Designing a nanobody against a HIT domain-containing protein from Candidatus Saccharibacteria

Target, the HIT domain-containing protein: MASIFSKIIAGEIPCYKIYEDEKTLAFLDIHPETKGHTLVVPKLEVDKLYDLPEDYYLAVMKTVKKLAANMEKVLGERTLIKVIGTDVPHAHVHLVTFDPNYKYGQVVEVSEAEMAEIREKLFLESEEN

Starting nanobody, numbered sequentially along the chain: QWQLVESGGGLVQAGGSLRLSCTASGFTSRFGITGWYRQTAGNEREWVAFILNEELKSYADSVKGRFTISRDNAKNTVYLQMNSLKPEDTAVYYCATSEKSRYVLTSWGQGTPVTVSS

Predicted complex (target, then binder):
């Protein structure tokens, strides 16, 4: 059974898309730990990040670098990059903003209107177009 | 434990309409990523439509323009309005959702059969 991220990549499940290129897709997490919480995923269904073929691993990390820098510029707080991977069997990298009051497992409430606004601010076009 | 209950299926002539409902019971939080699948005998389930919110929906090519998915959070219900029905829409329709804190479709209904006669 395809992972939920594979369904999002295929266009079956909608998302707040931030960035897309040949090997990667990035979109907002709908249960954000911080406003703008972004997930970066490879367009290849492999459970663990370190099990990815090298070209997909490097593509993910290149996208992470680009989006993390953009997130800090747009949102004004240091971007934190983390990999956990235990909730969905499809490699994914979390981009979140620094929150000095962060509590493990927190989910912030973000209205649909604000999610759309944040998506517009963070969206980046691929150079590969 | 909690359940998804589909209703609204039945027998309808080609060109007709049906509205399917999917109601969540026993679970007090909000629907997550929610959608409809359908299955014909001897085939795998195929996706029909998904809703994240009223501004973010997706439809399979075979149903675009004919089916509309919507959500009523006050009633804990997701609807599938099926218009201009065709015999190839005949299937058992299943509702599925993720829990808000999960990214896996974790709950499925029992299915509601739809038959479209020619």
């Amino acid at each position: 059974m395809a992972s939920i991220f594979s369904k999002i990549i295929a266009g079956e499940i909608p998302c707040y898309k931030i960035y897309e290129d040949e090997k990667t897709l990035a979109f907002l997490d709908i249960h954000p730990e911080t406003k703008g919480h972004t997930l970066v995923v490879p367009k290849l269904e492999v459970d663990k990040l370190y099990d990815l073929p090298e070209d997909y691993y490097l593509a993910v990390m290149k996208t992470v670098k680009k989006l993390a820098a953009n997130m800090e510029k747009v949102l004004g707080e240091r971007t934190l990059i983390k990999v956990i991977g235990t909730d969905v069997p499809h490699a994914h990298v979390h981009l979140v903003t620094f929150d000095p009051n962060y509590k493990y497992g927190q989910v912030v409430e973000v209205s649909e209107a604000e999610m759309a606004e944040i998506r517009e601010k963070l969206f980046l076009e691929s150079e590969e177009n | 434990q909690w359940q998804l209950v589909e209703s609204g299926g039945g027998l309808v002539q080609a060109g007709g309409s049906l509205r399917l409902s999917c109601t969540a019971s026993g679970f007090t939080s909000r629907f997550g990523i929610t959608g409809w699948y359908r299955q014909t005998a001897g085939n795998e389930r195929e996706w029909v439509a998904f809703i994240l919110n009223e501004e973010l929906k997706s439809y399979a090519d075979s149903v675009k323009g004919r089916f509309t998915i919507s959500r009523d959070n006050a009633k804990n219900t997701v609807y599938l309005q099926m218009n201009s029905l065709k015999p190839e829409d005949t299937a058992v329709y299943y509702c599925a959702t993720s829990e808000k804190s999960r990214y896996v479709l974790t709950s499925w209904g029992q299915g509601t059969p739809v038959t479209v006669s020619s």

Every structure and effect on binding described here was predicted by computer rather than measured.

The first variant was N53G/S101R. In the nanobody's CDR2, Asn53 had hydrogen-bonded to target Tyr16 and rested against Glu112, while Ser101 in CDR3 had grazed target His31. The modelled interaction got stronger, and this became the baseline. Neither new residue made more than glancing contact, but binder Leu52 gained packing against target Pro14 and Cys15. Glycine may have let CDR2 settle more snugly, though its effect was not isolated.

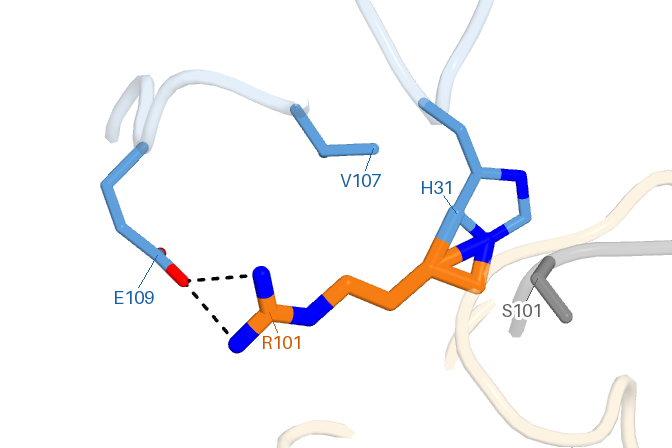
S101R near target His31, Val107 and Glu109, with the old side chain in gray, the new one in orange and target residues in blue. Each close-up shows one of several predicted models, with close polar atoms joined by dashes; the discussion ignores those that don't recur across predictions.

L56F/Y103S replaced a CDR2 leucine lying on target Pro14 and Tyr16, and a CDR3 tyrosine nestled in a largely hydrophobic target pocket of Ile4, Phe5, Ile8, Phe27, Asp29, Ile30 and Leu39. The variant ranked lower. Phe56 kept only Tyr16, and Ser103 made no lasting contact, so lost packing at either site could have been responsible.

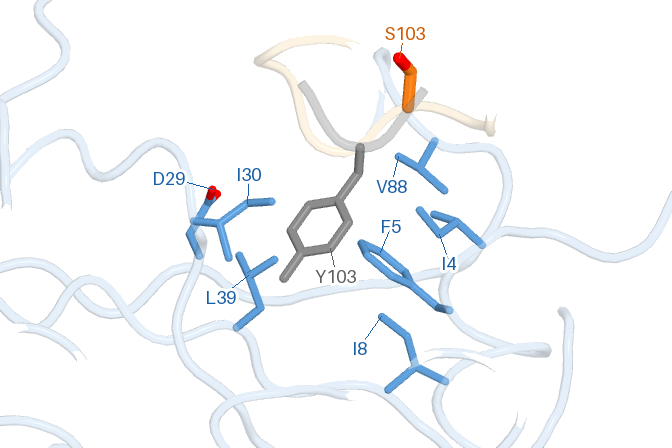
Y103S among target Ile4, Phe5, Ile8, Asp29 and Ile30.

R30S/R101G removed a CDR1 arginine that had formed a salt bridge with target Glu109 and a hydrogen bond to the Val110 backbone, along with Arg101, which had skimmed target His31 and Val107. Predicted affinity was essentially unchanged, and the baseline stayed. Ser30 lost both polar links, suggesting that they were worth little, as is common where water competes for them.

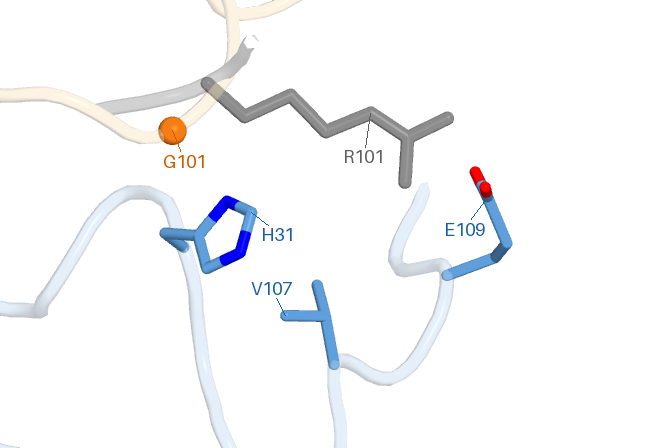
R101G beside target His31, Val107 and Glu109.

F50S/L52K altered two CDR2 residues that together had covered the target loop from Glu12 to Tyr16, with Leu52 also reaching Ile30. This was expected to be a much weaker binder. It could not be placed on the target with confidence, plausibly because a small polar residue and a charged one were poor partners for that largely nonpolar surface.

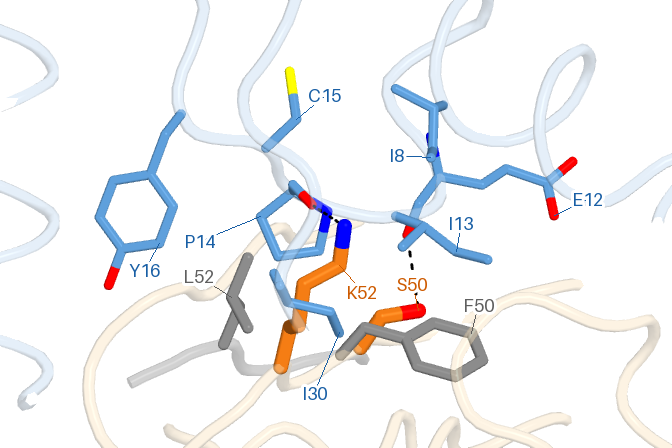
F50S/L52K with target Ile8, Ile30 and the loop from Glu12 to Tyr16.

In L52W/R101S, the outgoing leucine had lain against target Pro14, Cys15, Tyr16 and Ile30, while the arginine had been peripheral. Predicted affinity was far lower. Trp52 hydrogen-bonded to Tyr16 and kept Ile30 but lost Pro14 and Cys15. Since position 101 had tolerated glycine, the likelier cause was an indole too bulky to fit against the loop.

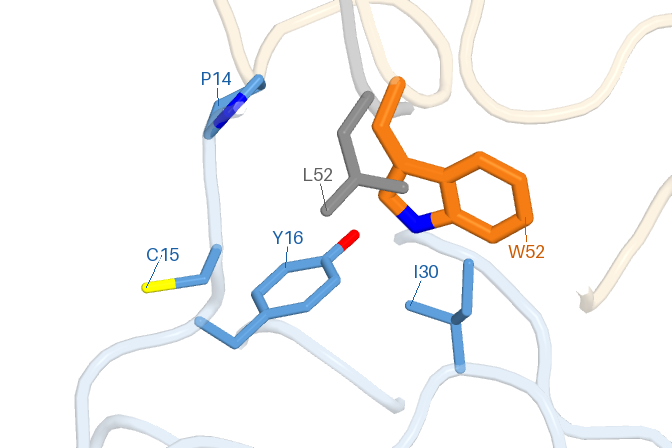
L52W against target Pro14, Cys15, Tyr16 and Ile30.

Next came I33W/E54M. Ile33 in CDR1 had contacted target Ile13 and Ile30, and Glu54 in CDR2 had sat near the like-charged target Glu112. The modelled interaction got much weaker. Met54 packed against Glu112, and Trp33 extended to target Ile4 and Ile8, which binder Tyr103 lost. The large ring may have crowded the tyrosine in its pocket.

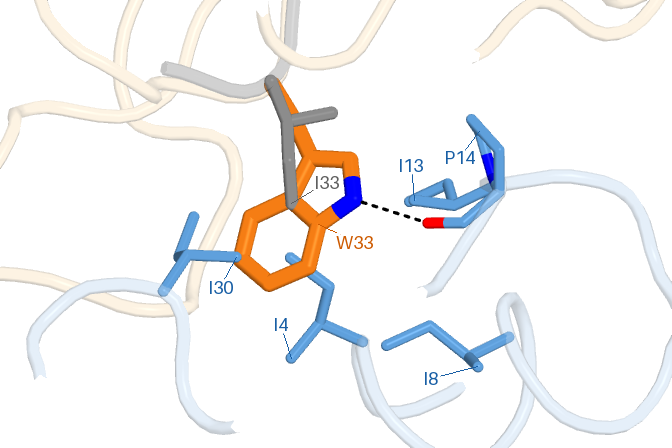
I33W with target Ile4, Ile8, Ile13, Pro14 and Ile30.

R101H/R102N exchanged two CDR3 arginines, both of which had brushed target His31, with Arg102 also near Asp87. The variant ranked about level and was not kept. His101 lay against His31 and bonded to it through the backbone, while Asn102 had no persistent partner. This edge of the interface seemed fairly indifferent to its side chains.

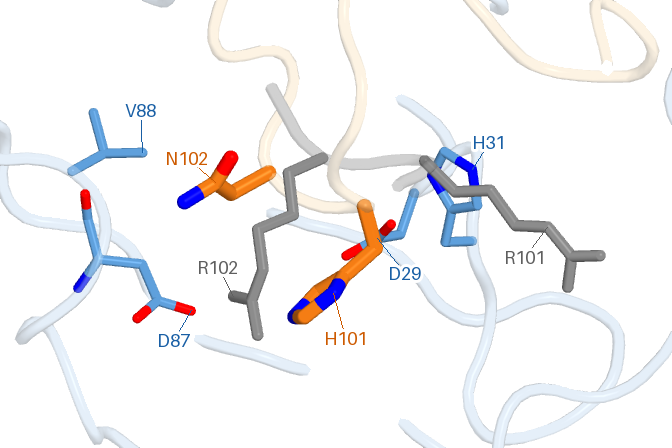
R101H/R102N near target Asp29, His31, Asp87 and Val88, with the old binder superimposed on the new pose.

L52M/R102L changed the leucine on the target's Pro14 to Tyr16 stretch and the loosely engaged Arg102. The pair was predicted to weaken binding. Met52 held Pro14 and Ile30 but gave up Cys15 and Tyr16, and a salt bridge from binder Arg71 to target Glu112 disappeared. Leu102 made no stable contact, like the tolerated asparagine, so methionine's poorer fit was the more probable cause.

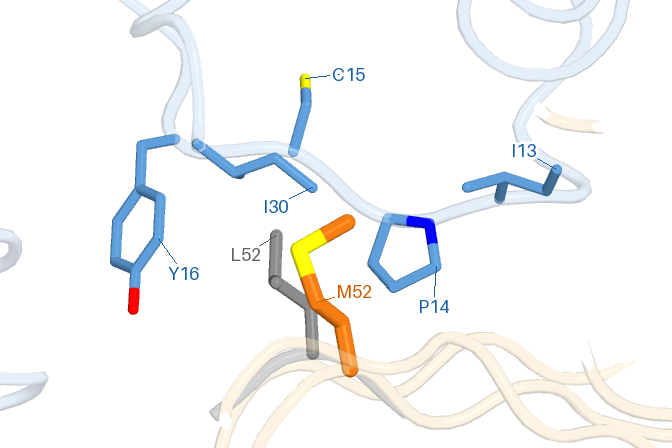
L52M beside target Ile13, Pro14, Cys15, Tyr16 and Ile30.

R101S/Y103T replaced the peripheral Arg101 and the pocket tyrosine, which had also hydrogen-bonded to the backbone of target Leu28. Predicted affinity hardly moved, and the baseline stood. Thr103 lay on target Asp87 and Val88 instead, the Ser101 backbone bonded to target His31, and binder Arg102 formed a salt bridge with target Asp29. This alternative arrangement may have compensated for the vacated pocket.

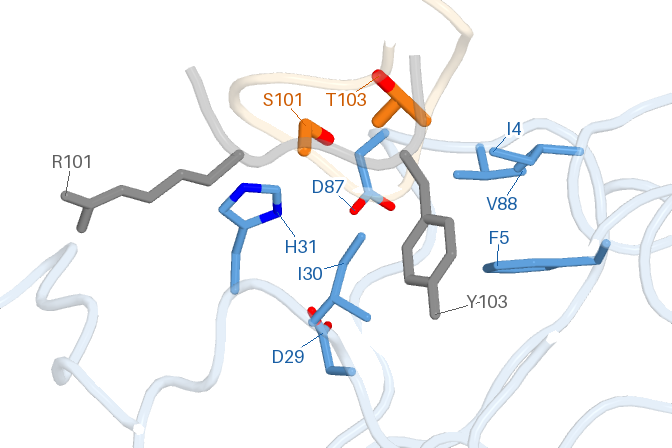
R101S/Y103T with target Asp29, His31, Asp87 and Val88.

K57V/K100S took away a CDR2 lysine at the fringe of target Pro14 and a CDR3 lysine just reaching target His31. The modelled interaction stayed much the same, and neither change was retained. Val57 remained marginal, and Ser100 made a backbone hydrogen bond to His31. Neither positive charge appeared important.

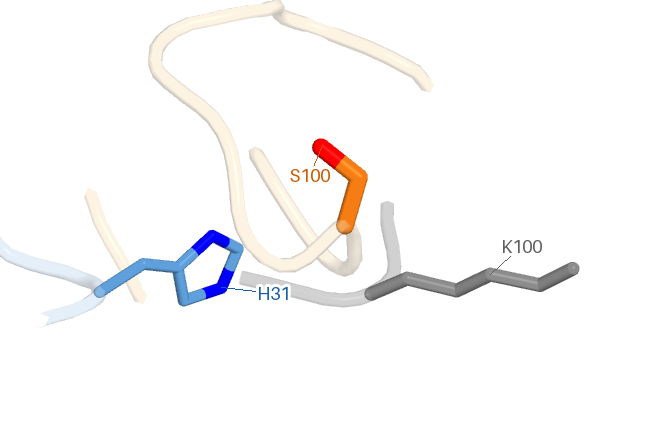
K100S next to target His31.

In S58I/R101N, the CDR2 serine had hydrogen-bonded to the backbone of target Glu12, whereas Arg101 had made only light contacts. The variant ranked far lower. Ile58 rested on target Glu12, Ile13 and Pro14, and Asn101 on His31. Given the tolerance at 101, the likely problem was putting a bulkier, nonpolar branch where a hydroxyl had satisfied the target backbone.

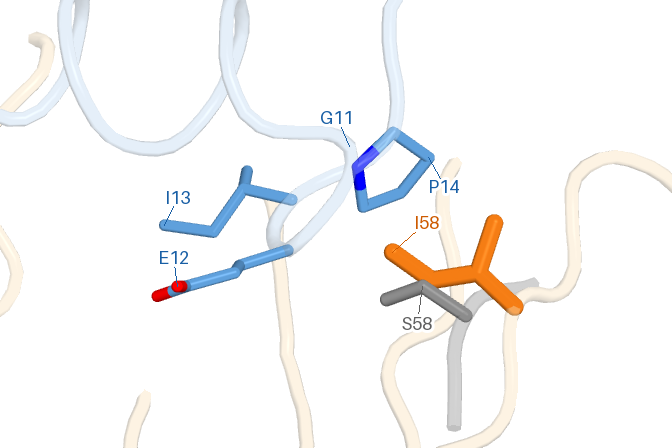
S58I alongside target Gly11, Glu12, Ile13 and Pro14.

F31L/Y103W changed a CDR1 phenylalanine with no consistent target contact and the tyrosine in the pocket. Predicted affinity was higher, making this the new baseline. Leu31 met target Ile30, while Trp103 kept the pocket packing, added target Val88 and hydrogen-bonded to Asp29 in place of Leu28. The indole probably filled the site more fully, though either change could have contributed.

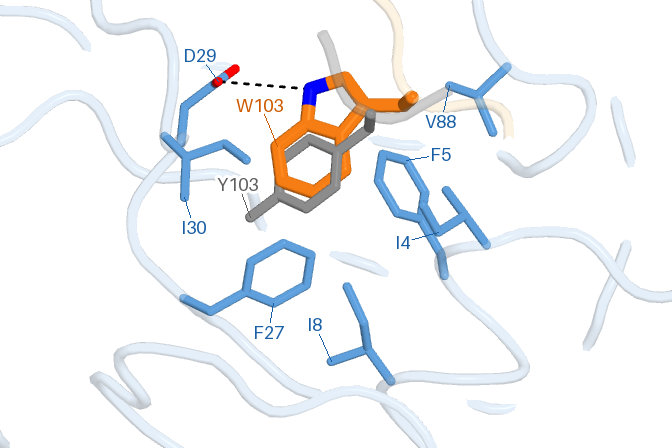
Y103W among target Ile4, Phe5, Ile8, Phe27, Asp29, Ile30 and Val88.

K100Q/W103L then swapped the lysine bordering target His31 and that pocket-filling tryptophan. These changes were predicted to weaken binding greatly. The Gln100 backbone bonded to His31, but Leu103 reached only target Ile4, Phe5 and Val88. Leucine presumably filled too little of the pocket, and it lacked the compensating salt bridge seen with threonine.

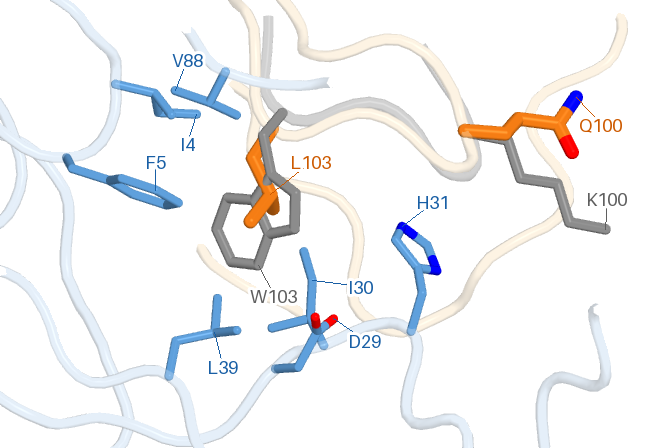
K100Q/W103L with target Ile4, Phe5, Asp29, His31 and Val88.

F50Y/I51V involved neighbours in CDR2: Phe50 had rested on target Glu12 and Ile13, and Ile51 had scarcely reached Pro14. The result was expected to be a far weaker binder. Tyr50 kept the same partners and Val51 lost only a faint contact, so the contacts did not explain the drop. An unsatisfied buried hydroxyl was one possibility.

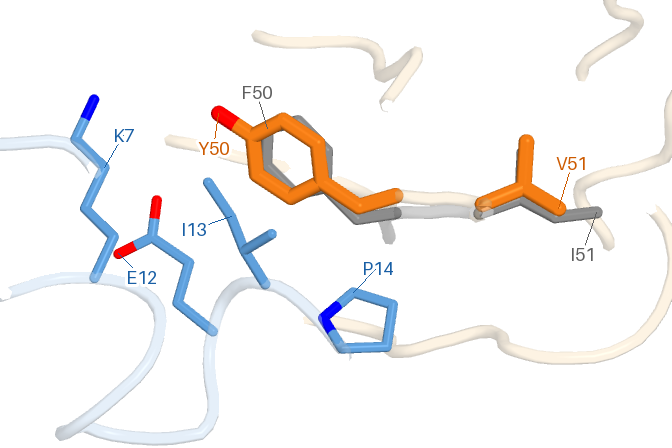
F50Y/I51V near target Lys7, Glu12, Ile13 and Pro14.

E54R/L105V reversed the charge of Glu54, whose backbone had bonded to target Glu112, and shortened a CDR3 leucine that had grazed target Lys7 and Ile13. The modelled interaction got weaker. Arg54 formed a salt bridge with Glu112, but Val105 lost touch with the target and binder Trp103 lost its bond to Asp29. Leu105 may have helped position CDR3.

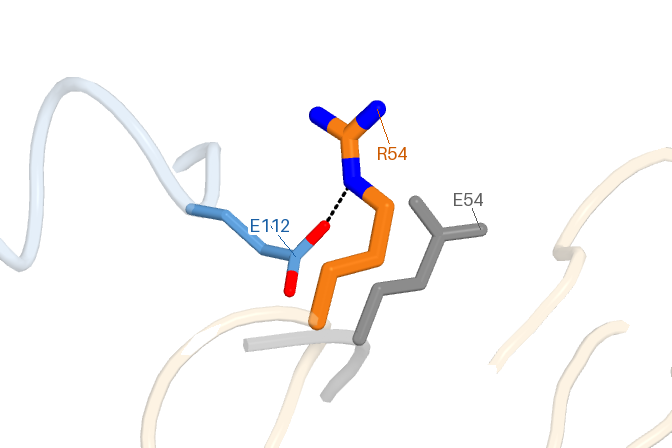
E54R opposite target Glu112.

L31W/L105N replaced the leucine on target Ile30 and, again, the one bordering Lys7 and Ile13. It ranked much lower. Trp31 spread over target Tyr16, Ile30, Glu112 and Met115, while Asn105 found no steady partner. Excess bulk at 31 or lost support from 105 could have outweighed the added packing.

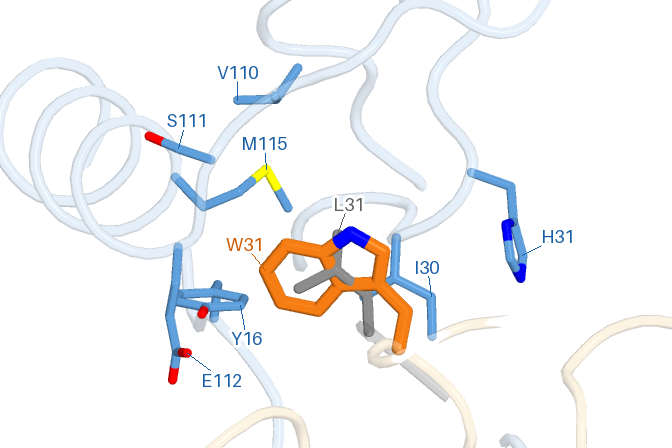
L31W with target Tyr16, Ile30, Glu112 and Met115.

S98V/K100P changed two CDR3 residues, a serine without a regular target contact and the lysine at the edge of target His31. Together they were predicted to strengthen binding, and both were kept. Pro100 packed against target Ile30 and His31, Val98 lightly touched Ile4 and Ile13, and binder Ile33 and Phe50 gained target Pro14. Proline may have stiffened the loop in a favorable shape, although its share could not be separated from valine's.

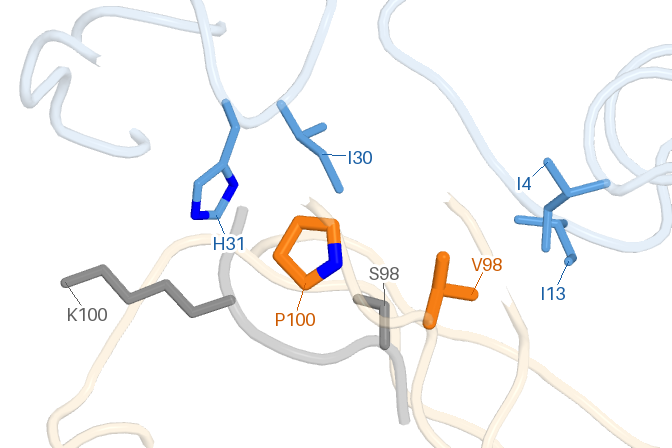
S98V/K100P near target Ile4, Ile13, Ile30 and His31, with the old binder superimposed on the new pose.

The best design carried F31L/N53G/S98V/K100P/S101R/Y103W, ranked far higher than the start and had a confidently predicted interface. Its sequence was: QWQLVESGGGLVQAGGSLRLSCTASGFTSRLGITGWYRQTAGNEREWVAFILGEELKSYADSVKGRFTISRDNAKNTVYLQMNSLKPEDTAVYYCATVEPRRWVLTSWGQGTPVTVSS

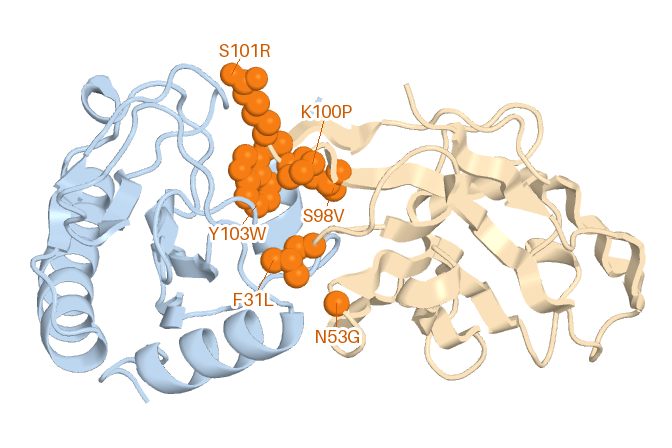
The final complex, with the target in pale blue, the binder in pale orange and side chains that differ from the start as orange spheres.

Overall, the predictions favored closely fitted hydrophobic contact in two neighbouring regions. The target pocket around Ile4, Phe5, Phe27 and Ile30 was best served by tryptophan at binder position 103, in a design that also had Leu31, Val98 and Pro100. The target loop from Glu12 to Tyr16 suited binder Ile33, Phe50, Leu52 and Leu56, with glycine at 53 and a small hydrogen-bonding serine at 58. Framework residues added polar links, Tyr37 to target Glu12 and both Arg71 and Asn73 to target Glu112, while binder positions 30, 57, 101 and 102 looked permissive.

Because changes came in pairs, individual blame remained an inference. Still, the predictions disfavored variants with tryptophan at binder position 31, 33 or 52, serine or leucine at 103, or replacements for Phe50, Leu52, Ser58 or Leu105. Extra contacts or a new salt bridge were no guarantee of higher predicted affinity, and preserving the existing fit appeared to matter more.